# Nanobody variants against Clostridium CheW

The target is CheW from Clostridium, a coupling protein of bacterial chemotaxis. The site is made mostly of β-strands, with neighboring helix and loop residues.

Target sequence: MQVVVFSIEKSYFAINTNIVQSIDNTMRITRVPRSSKFIKGLINIRGSIKTLVNINLILDVAENSPKENIIILSLKEEDIAIEVDFVKEVLEIKEKDVEALDECDKDYMLGVLRRNNNLITVLDMEKLIQNII

Starting nanobody: EVQVVESGGGLVQPGGSLRLSCAASGFTLGSGSYNIAWYRQAPGNQHERVAIINDDGSTEYPDSVKGRFTISRDNAKNTGYLQMNSLKSEDTAVYYCAREELLEDRPLTRNYWGQGTQVTVSS

Predicted structure:
Amino acid sequence: MQVVVFSIEKSYFAINTNIVQSIDNTMRITRVPRSSKFIKGLINIRGSIKTLVNINLILDVAENSPKENIIILSLKEEDIAIEVDFVKEVLEIKEKDVEALDECDKDYMLGVLRRNNNLITVLDMEKLIQNII
Amino acid sequence: EVQVVESGGGLVQPGGSLRLSCAASGFTLGSGSYNIAWYRQAPGNQHERVAIINDDGSTEYPDSVKGRFTISRDNAKNTGYLQMNSLKSEDTAVYYCAREELLEDRPLTRNYWGQGTQVTVSS
Repeated sequence: MQVVVFSIEKSYFAINTNIVQSIDNTMRITRVPRSSKFIKGLINIRGSIKTLVNINLILDVAENSPKENIIILSLKEEDIAIEVDFVKEVLEIKEKDVEALDECDKDYMLGVLRRNNNLITVLDMEKLIQNII
Repeated sequence: EVQVVESGGGLVQPGGSLRLSCAASGFTLGSGSYNIAWYRQAPGNQHERVAIINDDGSTEYPDSVKGRFTISRDNAKNTGYLQMNSLKSEDTAVYYCAREELLEDRPLTRNYWGQGTQVTVSS
């Protein structure tokens, strides 16, 4: 399976490229008053409007680092966008390379991948976003 | 950081020519594993790639512009170009320059877009 690796607040995460529509530079965000706290706003991707979800808040991490990249995700219900600090690389991995987490109560964490002395948390974005809706 | 800025758009008569420029900053044209591409978007349409110059210098065009459009780069000026000849009303669009970084040999790229430049072909 192929995953895209990205950084948020000095931590690495990975998602399956199957749901990745595009990876772009950051752009202007239009705020939506009275929206959910998990919604950063709307972005215009060359004429297509996407909801920008606050991935930092969902993962319960601070937002101290600048955002360089936006990842557009094709989910079952709708397309969404997330801002990440940066996209590092794409990896071809085997399912066995993902080490399951013992006693993890977060269904959106599929496991951990080890690479070059780094731990990469593999995420199920469908499940992660379901907890917001 | 990594930026591209388009210029050279404007109003032109059918059959006329324009040269668009793509000024690069935060990286050096001709060094690295990335492509330079031009896209266009007319209101209500999906964006269309109209030219690409690959990192090896090879170029590609869709049939809609082949023979009329030429992509090039001037590494000394750190600038890419799109020469557009024999312009038609159908070429009216916002034109975007993009730096597309290949993430492995995959169809997935990390893209850096400019703000766009308007081209209007009208008599």

All structures here are computed rather than measured, and each mutation's effect is inferred from how the predicted interface is rated. Numbering runs sequentially along each chain, not by an antibody scheme.

The starting nanobody meets CheW through its CDR3 loop and framework residues Q41 and W113. Every mutation is in the nanobody, and each candidate is compared with the parent sequence, the best design up to that point.

## E104V

Q: In CDR3, E104 rests against target V90. What happens when it becomes valine?

A: Predicted affinity decreases sharply, and no reliable complex emerges. Pairing two valines looks reasonable, so the original contact does not explain the loss.

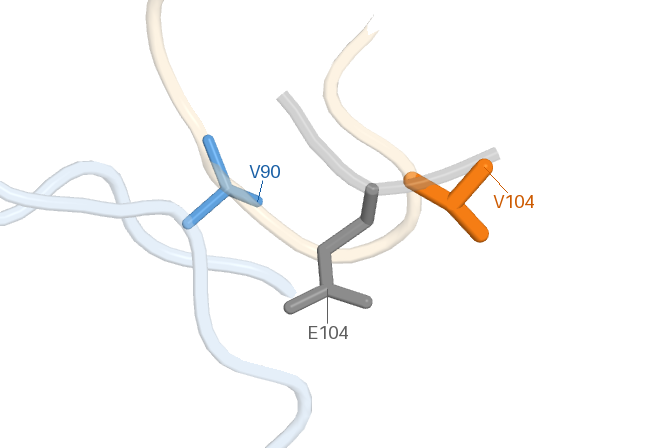
E104V is overlaid on the parent pose near target V90, with the old side chain gray, the new one orange and the target blue. Each close-up shows one of several predicted models, with close polar atoms joined by dashes; the text goes by what most predictions agree on, which may be fewer bonds.

## T109M + R110T + N111L

Q: T109 grazes target I23, while R110 packs against I23 and hydrogen-bonds to the V87 backbone. N111 pairs with the target backbone at I23 and N25 and also bonds to D24. How does replacing all three fare?

A: The calculation strongly disfavors it and cannot place the nanobody with confidence. The backbone pairing may be disturbed, though no single mutation can be blamed.

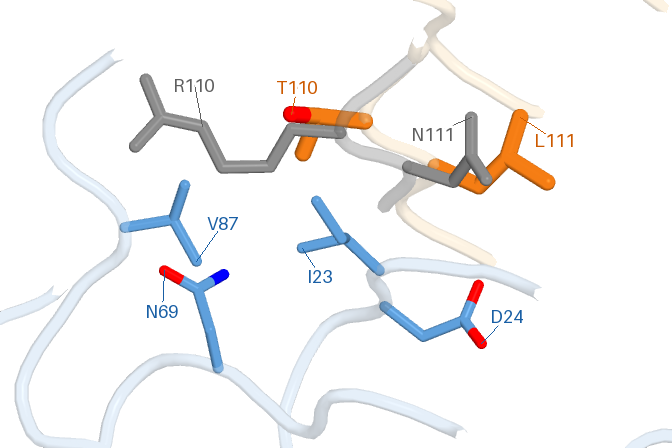
N111L and R110T are overlaid near target I23, D24, N69 and V87.

## E104V + R106A + R110K

Q: E104 touches target V90, R106 has no steady partner, and R110 engages target I23 and V87. What follows from valine, alanine and lysine at these positions?

A: This candidate ranks higher and becomes the parent sequence. K110 keeps arginine's contacts and adds packing against target N69 and V87, while nanobody Y112 gains a hydrogen bond to N69. V104 only brushes target Q2 and V90, and A106 has no steady contact. Since E104V alone is deleterious, one or both companions presumably compensate.

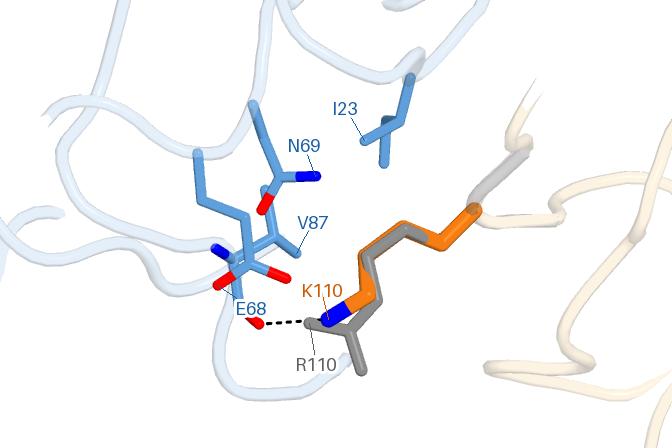
R110K appears with target I23, E68, N69 and V87.

## L103F

Q: CDR3 residue L103 lightly touches target I23 and V90. What does phenylalanine do here?

A: It is predicted to be strongly deleterious, leaving the binding geometry uncertain. A rigid ring may not fit this part of the loop.

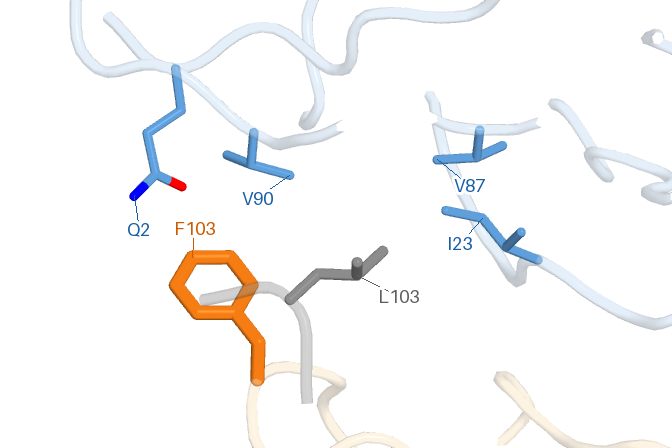
L103F is overlaid near target Q2, I23, V87 and V90.

## L103F + L108V + Y112M

Q: L103 skims the target, L108 lies against target T17 and V20, and Y112 contacts target N25 and hydrogen-bonds to E68 and N69. What if all three change?

A: The candidate ranks far lower, with no dependable placement. Methionine cannot reproduce tyrosine's hydroxyl bonds, but L103F alone could account for the result.

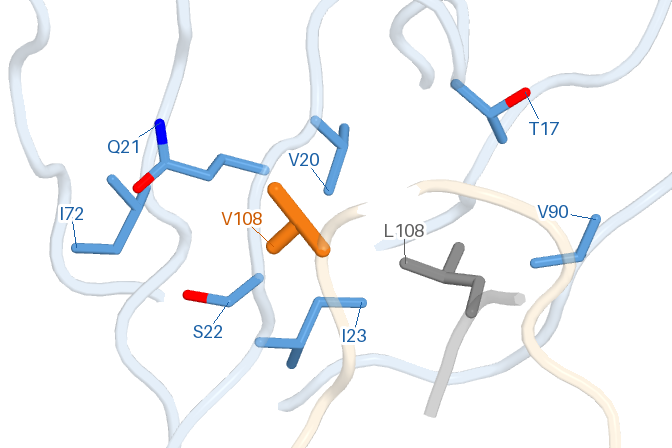
L108V is overlaid among target residues including T17, V20, I23 and V90.

## L108V + K110Q + Y112R

Q: L108 meets target T17 and V20, K110 meets I23, N69 and V87, and Y112 meets N25, E68 and N69. How do valine, glutamine and arginine compare?

A: They are heavily disfavored by the calculation, which settles on no convincing complex. Reduced nonpolar packing and the missing tyrosine could each contribute.

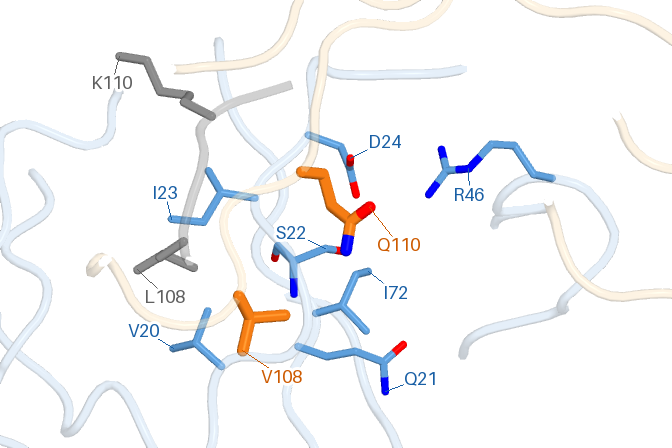
K110Q and L108V are overlaid near target V20, Q21, S22 and I23.

## T109L + N111K + Y112H

Q: T109 brushes target I23, N111 pairs with the target strand, and Y112 bonds to target E68 and N69. What comes of mutating them together?

A: Predicted affinity falls steeply, and the new contacts cannot be read reliably. Histidine may be too short to reach tyrosine's partners, but its effect is not isolated.

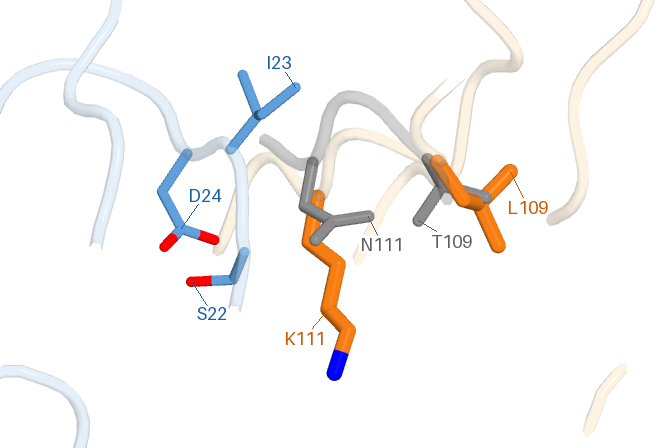
N111K and T109L are overlaid beside target S22, I23 and D24.

## L102R + L108F + K110Y

Q: In CDR3, L102 has no steady contact, L108 touches target T17 and V20, and K110 lies against target I23, N69 and V87. What do an arginine and two aromatic rings bring?

A: The combination ranks much lower and yields no trustworthy pose. Crowding or an altered loop shape is possible, and any of the three could be responsible.

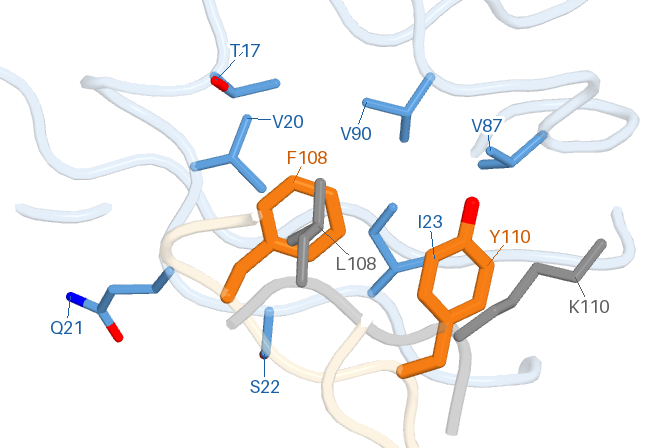
L108F and K110Y appear with target T17, V20, I23, V87 and V90.

## T109L

Q: T109 makes only glancing contact with target I23. What does leucine do on its own?

A: The calculation strongly disfavors it, and the docking becomes uncertain. So faint a contact explains little, although β-branched threonine may help keep this stretch extended.

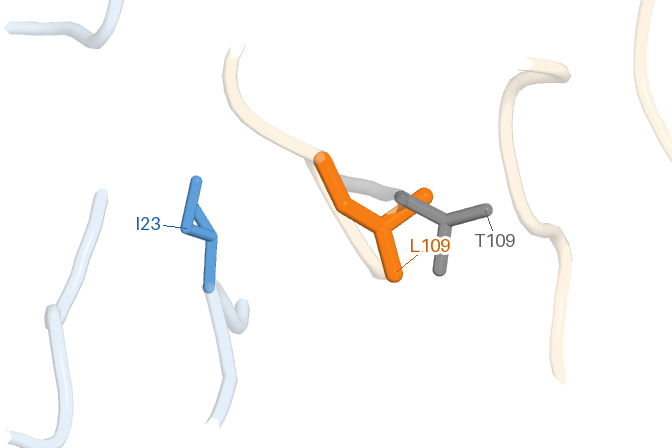
T109L is overlaid next to target I23.

## S33N

Q: S33 sits in CDR1 without a steady target contact. How does asparagine fare?

A: It is predicted to be neutral and is not carried forward. Asparagine likewise finds no lasting partner, which probably explains the indifference.

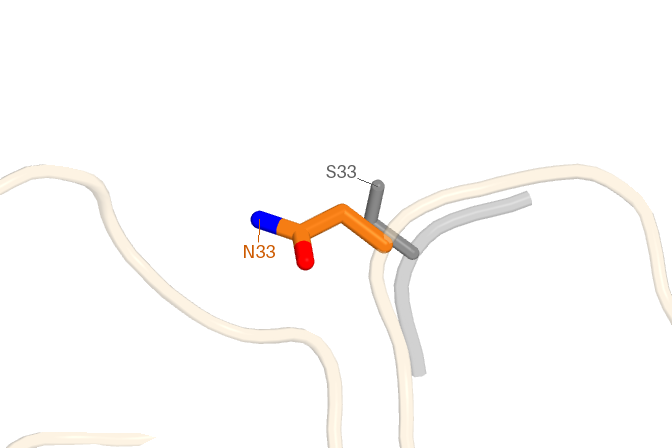
S33N is shown with no target residue close enough to draw.

## V104S + K110Y + N111S

Q: V104 grazes target Q2 and V90, K110 bonds to the target V87 backbone, and N111 pairs with target I23 and N25. What happens with two serines and a tyrosine?

A: Expected affinity drops greatly, with no well-defined complex. Both candidates containing K110Y fare poorly, suggesting that a ring is unwelcome there, but neither tests it alone.

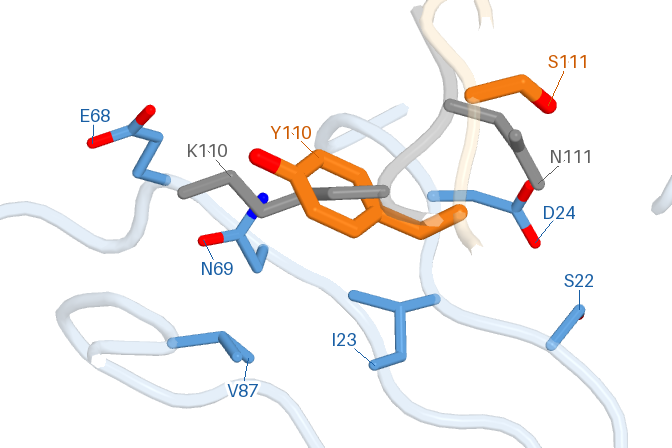
K110Y and N111S are overlaid near target I23, D24, N69 and V87.

## N111T

Q: Besides its backbone pairing, N111 uses its side chain to hydrogen-bond with target D24 and the I23 backbone. What is the effect of threonine?

A: The mutation is predicted to be beneficial and joins the parent sequence. T111 keeps the backbone pairing with target I23 and N25 but gives up the side-chain bonds. Nanobody H47 now packs against target R46, while nanobody Q41 loses its bond to that residue. Threonine's preference for β-strand geometry may outweigh the lost bonds.

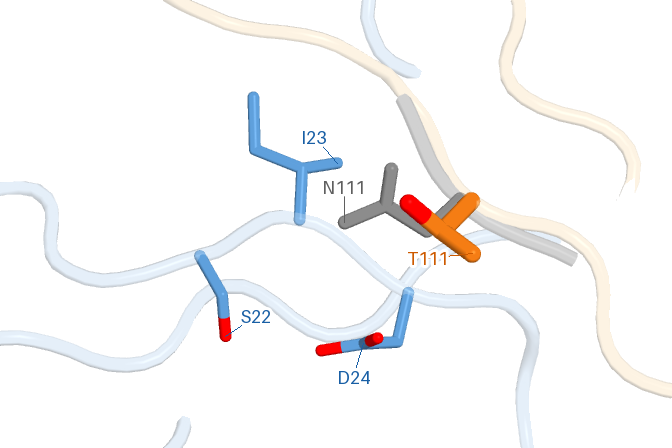
N111T appears beside target S22, I23 and D24.

## V104P

Q: V104 now just brushes target V90. How does the loop respond to proline?

A: The candidate ranks far lower and lacks a reliable pose. Proline may restrict the backbone unfavorably, but contacts alone do not explain the results at this position.

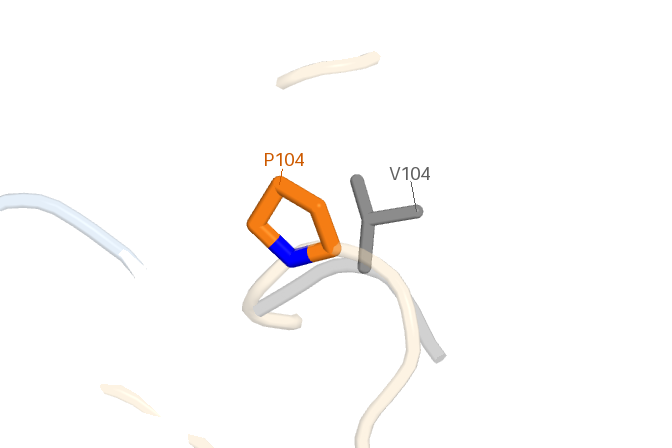
V104P is shown with no target residue within drawing distance.

## L29S

Q: L29 in CDR1 has no consistent target partner. What does a small, polar serine change?

A: Predicted affinity stays about the same, and the parent sequence keeps leucine. Serine also makes no steady contact, so the interface is probably unaffected.

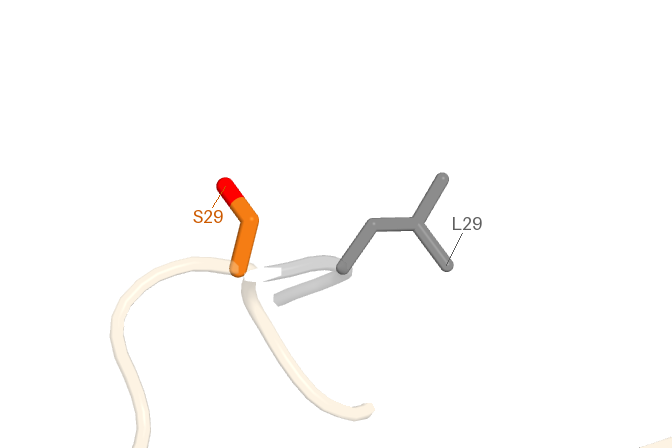
L29S is shown without any nearby target residue.

## D105R + Y112F

Q: In CDR3, the D105 backbone bonds to target Q2. Y112 lies against target N25 and E68 and bonds to E68 and N69. What follows from reversing a charge and removing a hydroxyl?

A: The pair is predicted to be highly deleterious, and no credible arrangement is found. Phenylalanine cannot make the hydroxyl's bonds, though the charge reversal may matter too.

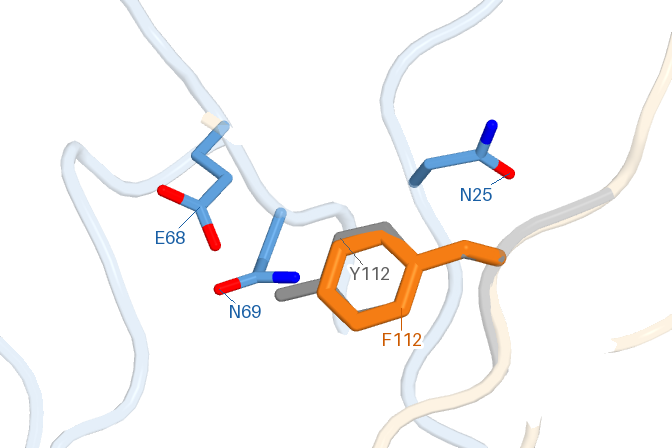
Y112F is overlaid near target N25, E68 and N69.

## D105G + K110M

Q: D105 reaches target Q2 through its backbone, while K110 packs against target I23 and V87 and bonds to the V87 backbone. How do glycine and methionine compare?

A: They are strongly disfavored by the calculation. G105 retains the Q2 bond and M110 retains the packing, but the V87 hydrogen bond disappears, as does the parent's packing of nanobody A106 against target V90. The missing lysine amine, glycine's flexibility or both may be responsible.

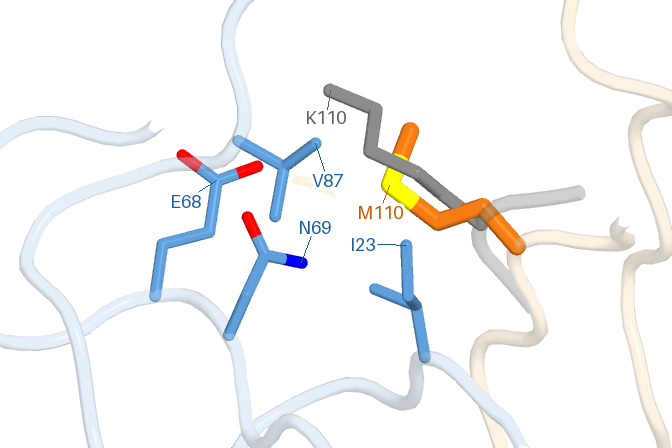
K110M appears with target I23, E68, N69 and V87.

## K110V + T111L

Q: K110 engages target I23 and V87, and T111 pairs with target I23 and N25. What if both become nonpolar?

A: Modelled affinity decreases sharply, leaving the nanobody's position unresolved. Valine lacks lysine's reach and amine, and leucine lacks threonine's β-branch, so either could be the cause.

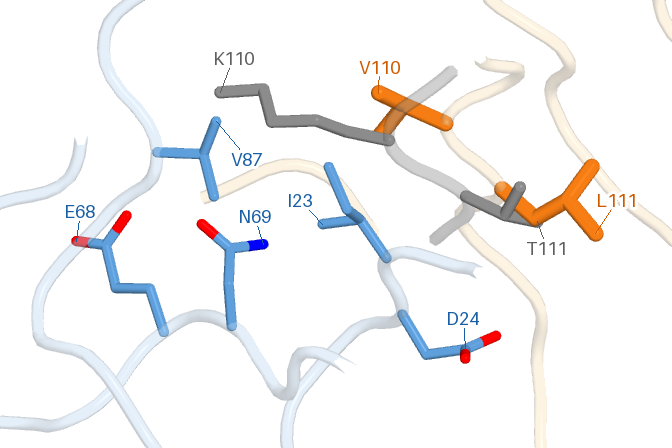
T111L and K110V appear with target I23, D24, E68, N69 and V87.

## S33N + L108F

Q: S33 has no steady partner, and L108 rests against target T17 and V20. What do asparagine and phenylalanine do together?

A: The calculation favors this candidate, and both mutations are kept. F108 holds on to target T17 and V20 and also reaches V4, I23 and V90, while N33 makes no steady contact. Because S33N is neutral in an earlier parent, the likely cause is the ring's fuller coverage of this hydrophobic patch. The earlier loss with L108F may therefore reflect L102R, K110Y or the different parent.

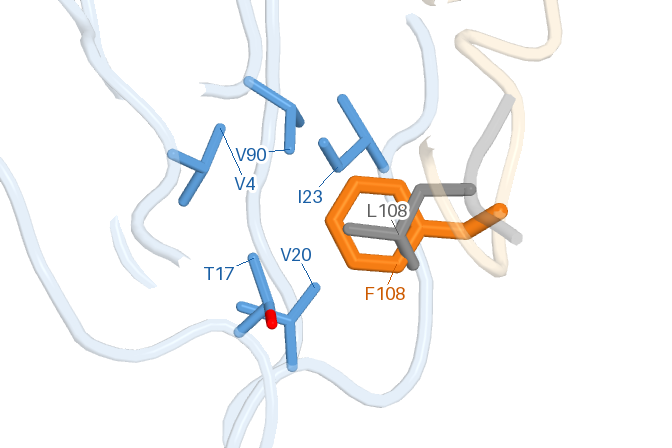
L108F appears among target V4, T17, V20, I23 and V90.

## What CheW asks of a binder

The best design overall carries S33N + E104V + R106A + L108F + R110K + N111T. It ranks far higher than the start and has a confidently predicted interface.

Final nanobody: EVQVVESGGGLVQPGGSLRLSCAASGFTLGSGNYNIAWYRQAPGNQHERVAIINDDGSTEYPDSVKGRFTISRDNAKNTGYLQMNSLKSEDTAVYYCAREELLVDAPFTKTYWGQGTQVTVSS

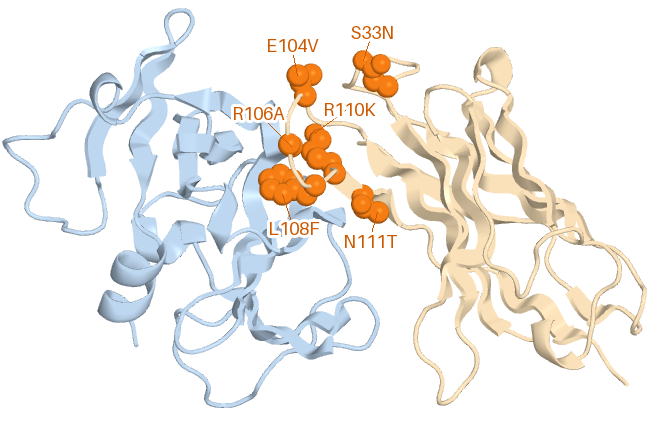
The whole complex shows CheW in pale blue and the nanobody in pale orange, with side chains that differ from the start as orange spheres.

The predictions favor a CDR3 that pairs its backbone with target I23 and N25, with threonine the best residue tried at nanobody position 111. Around it, they favor phenylalanine at 108 for the hydrophobic patch, lysine at 110 for packing and a bond to the target V87 backbone, and tyrosine at 112 for bonds to target E68 and N69.

Framework W113 extends the interface across target D24, N25 and R46, with nanobody H47 also against R46. Nanobody D105 and A106 meet target Q2 and V90, respectively.

The predictions disfavor L103F, V104P and T109L, as well as E104V alone, so light contact does not make a position free to vary. Every combination replacing K110 or Y112 also ranks far lower, although none isolates those positions. The CDR1 mutations tried, which make no steady contact with CheW, are predicted to matter little.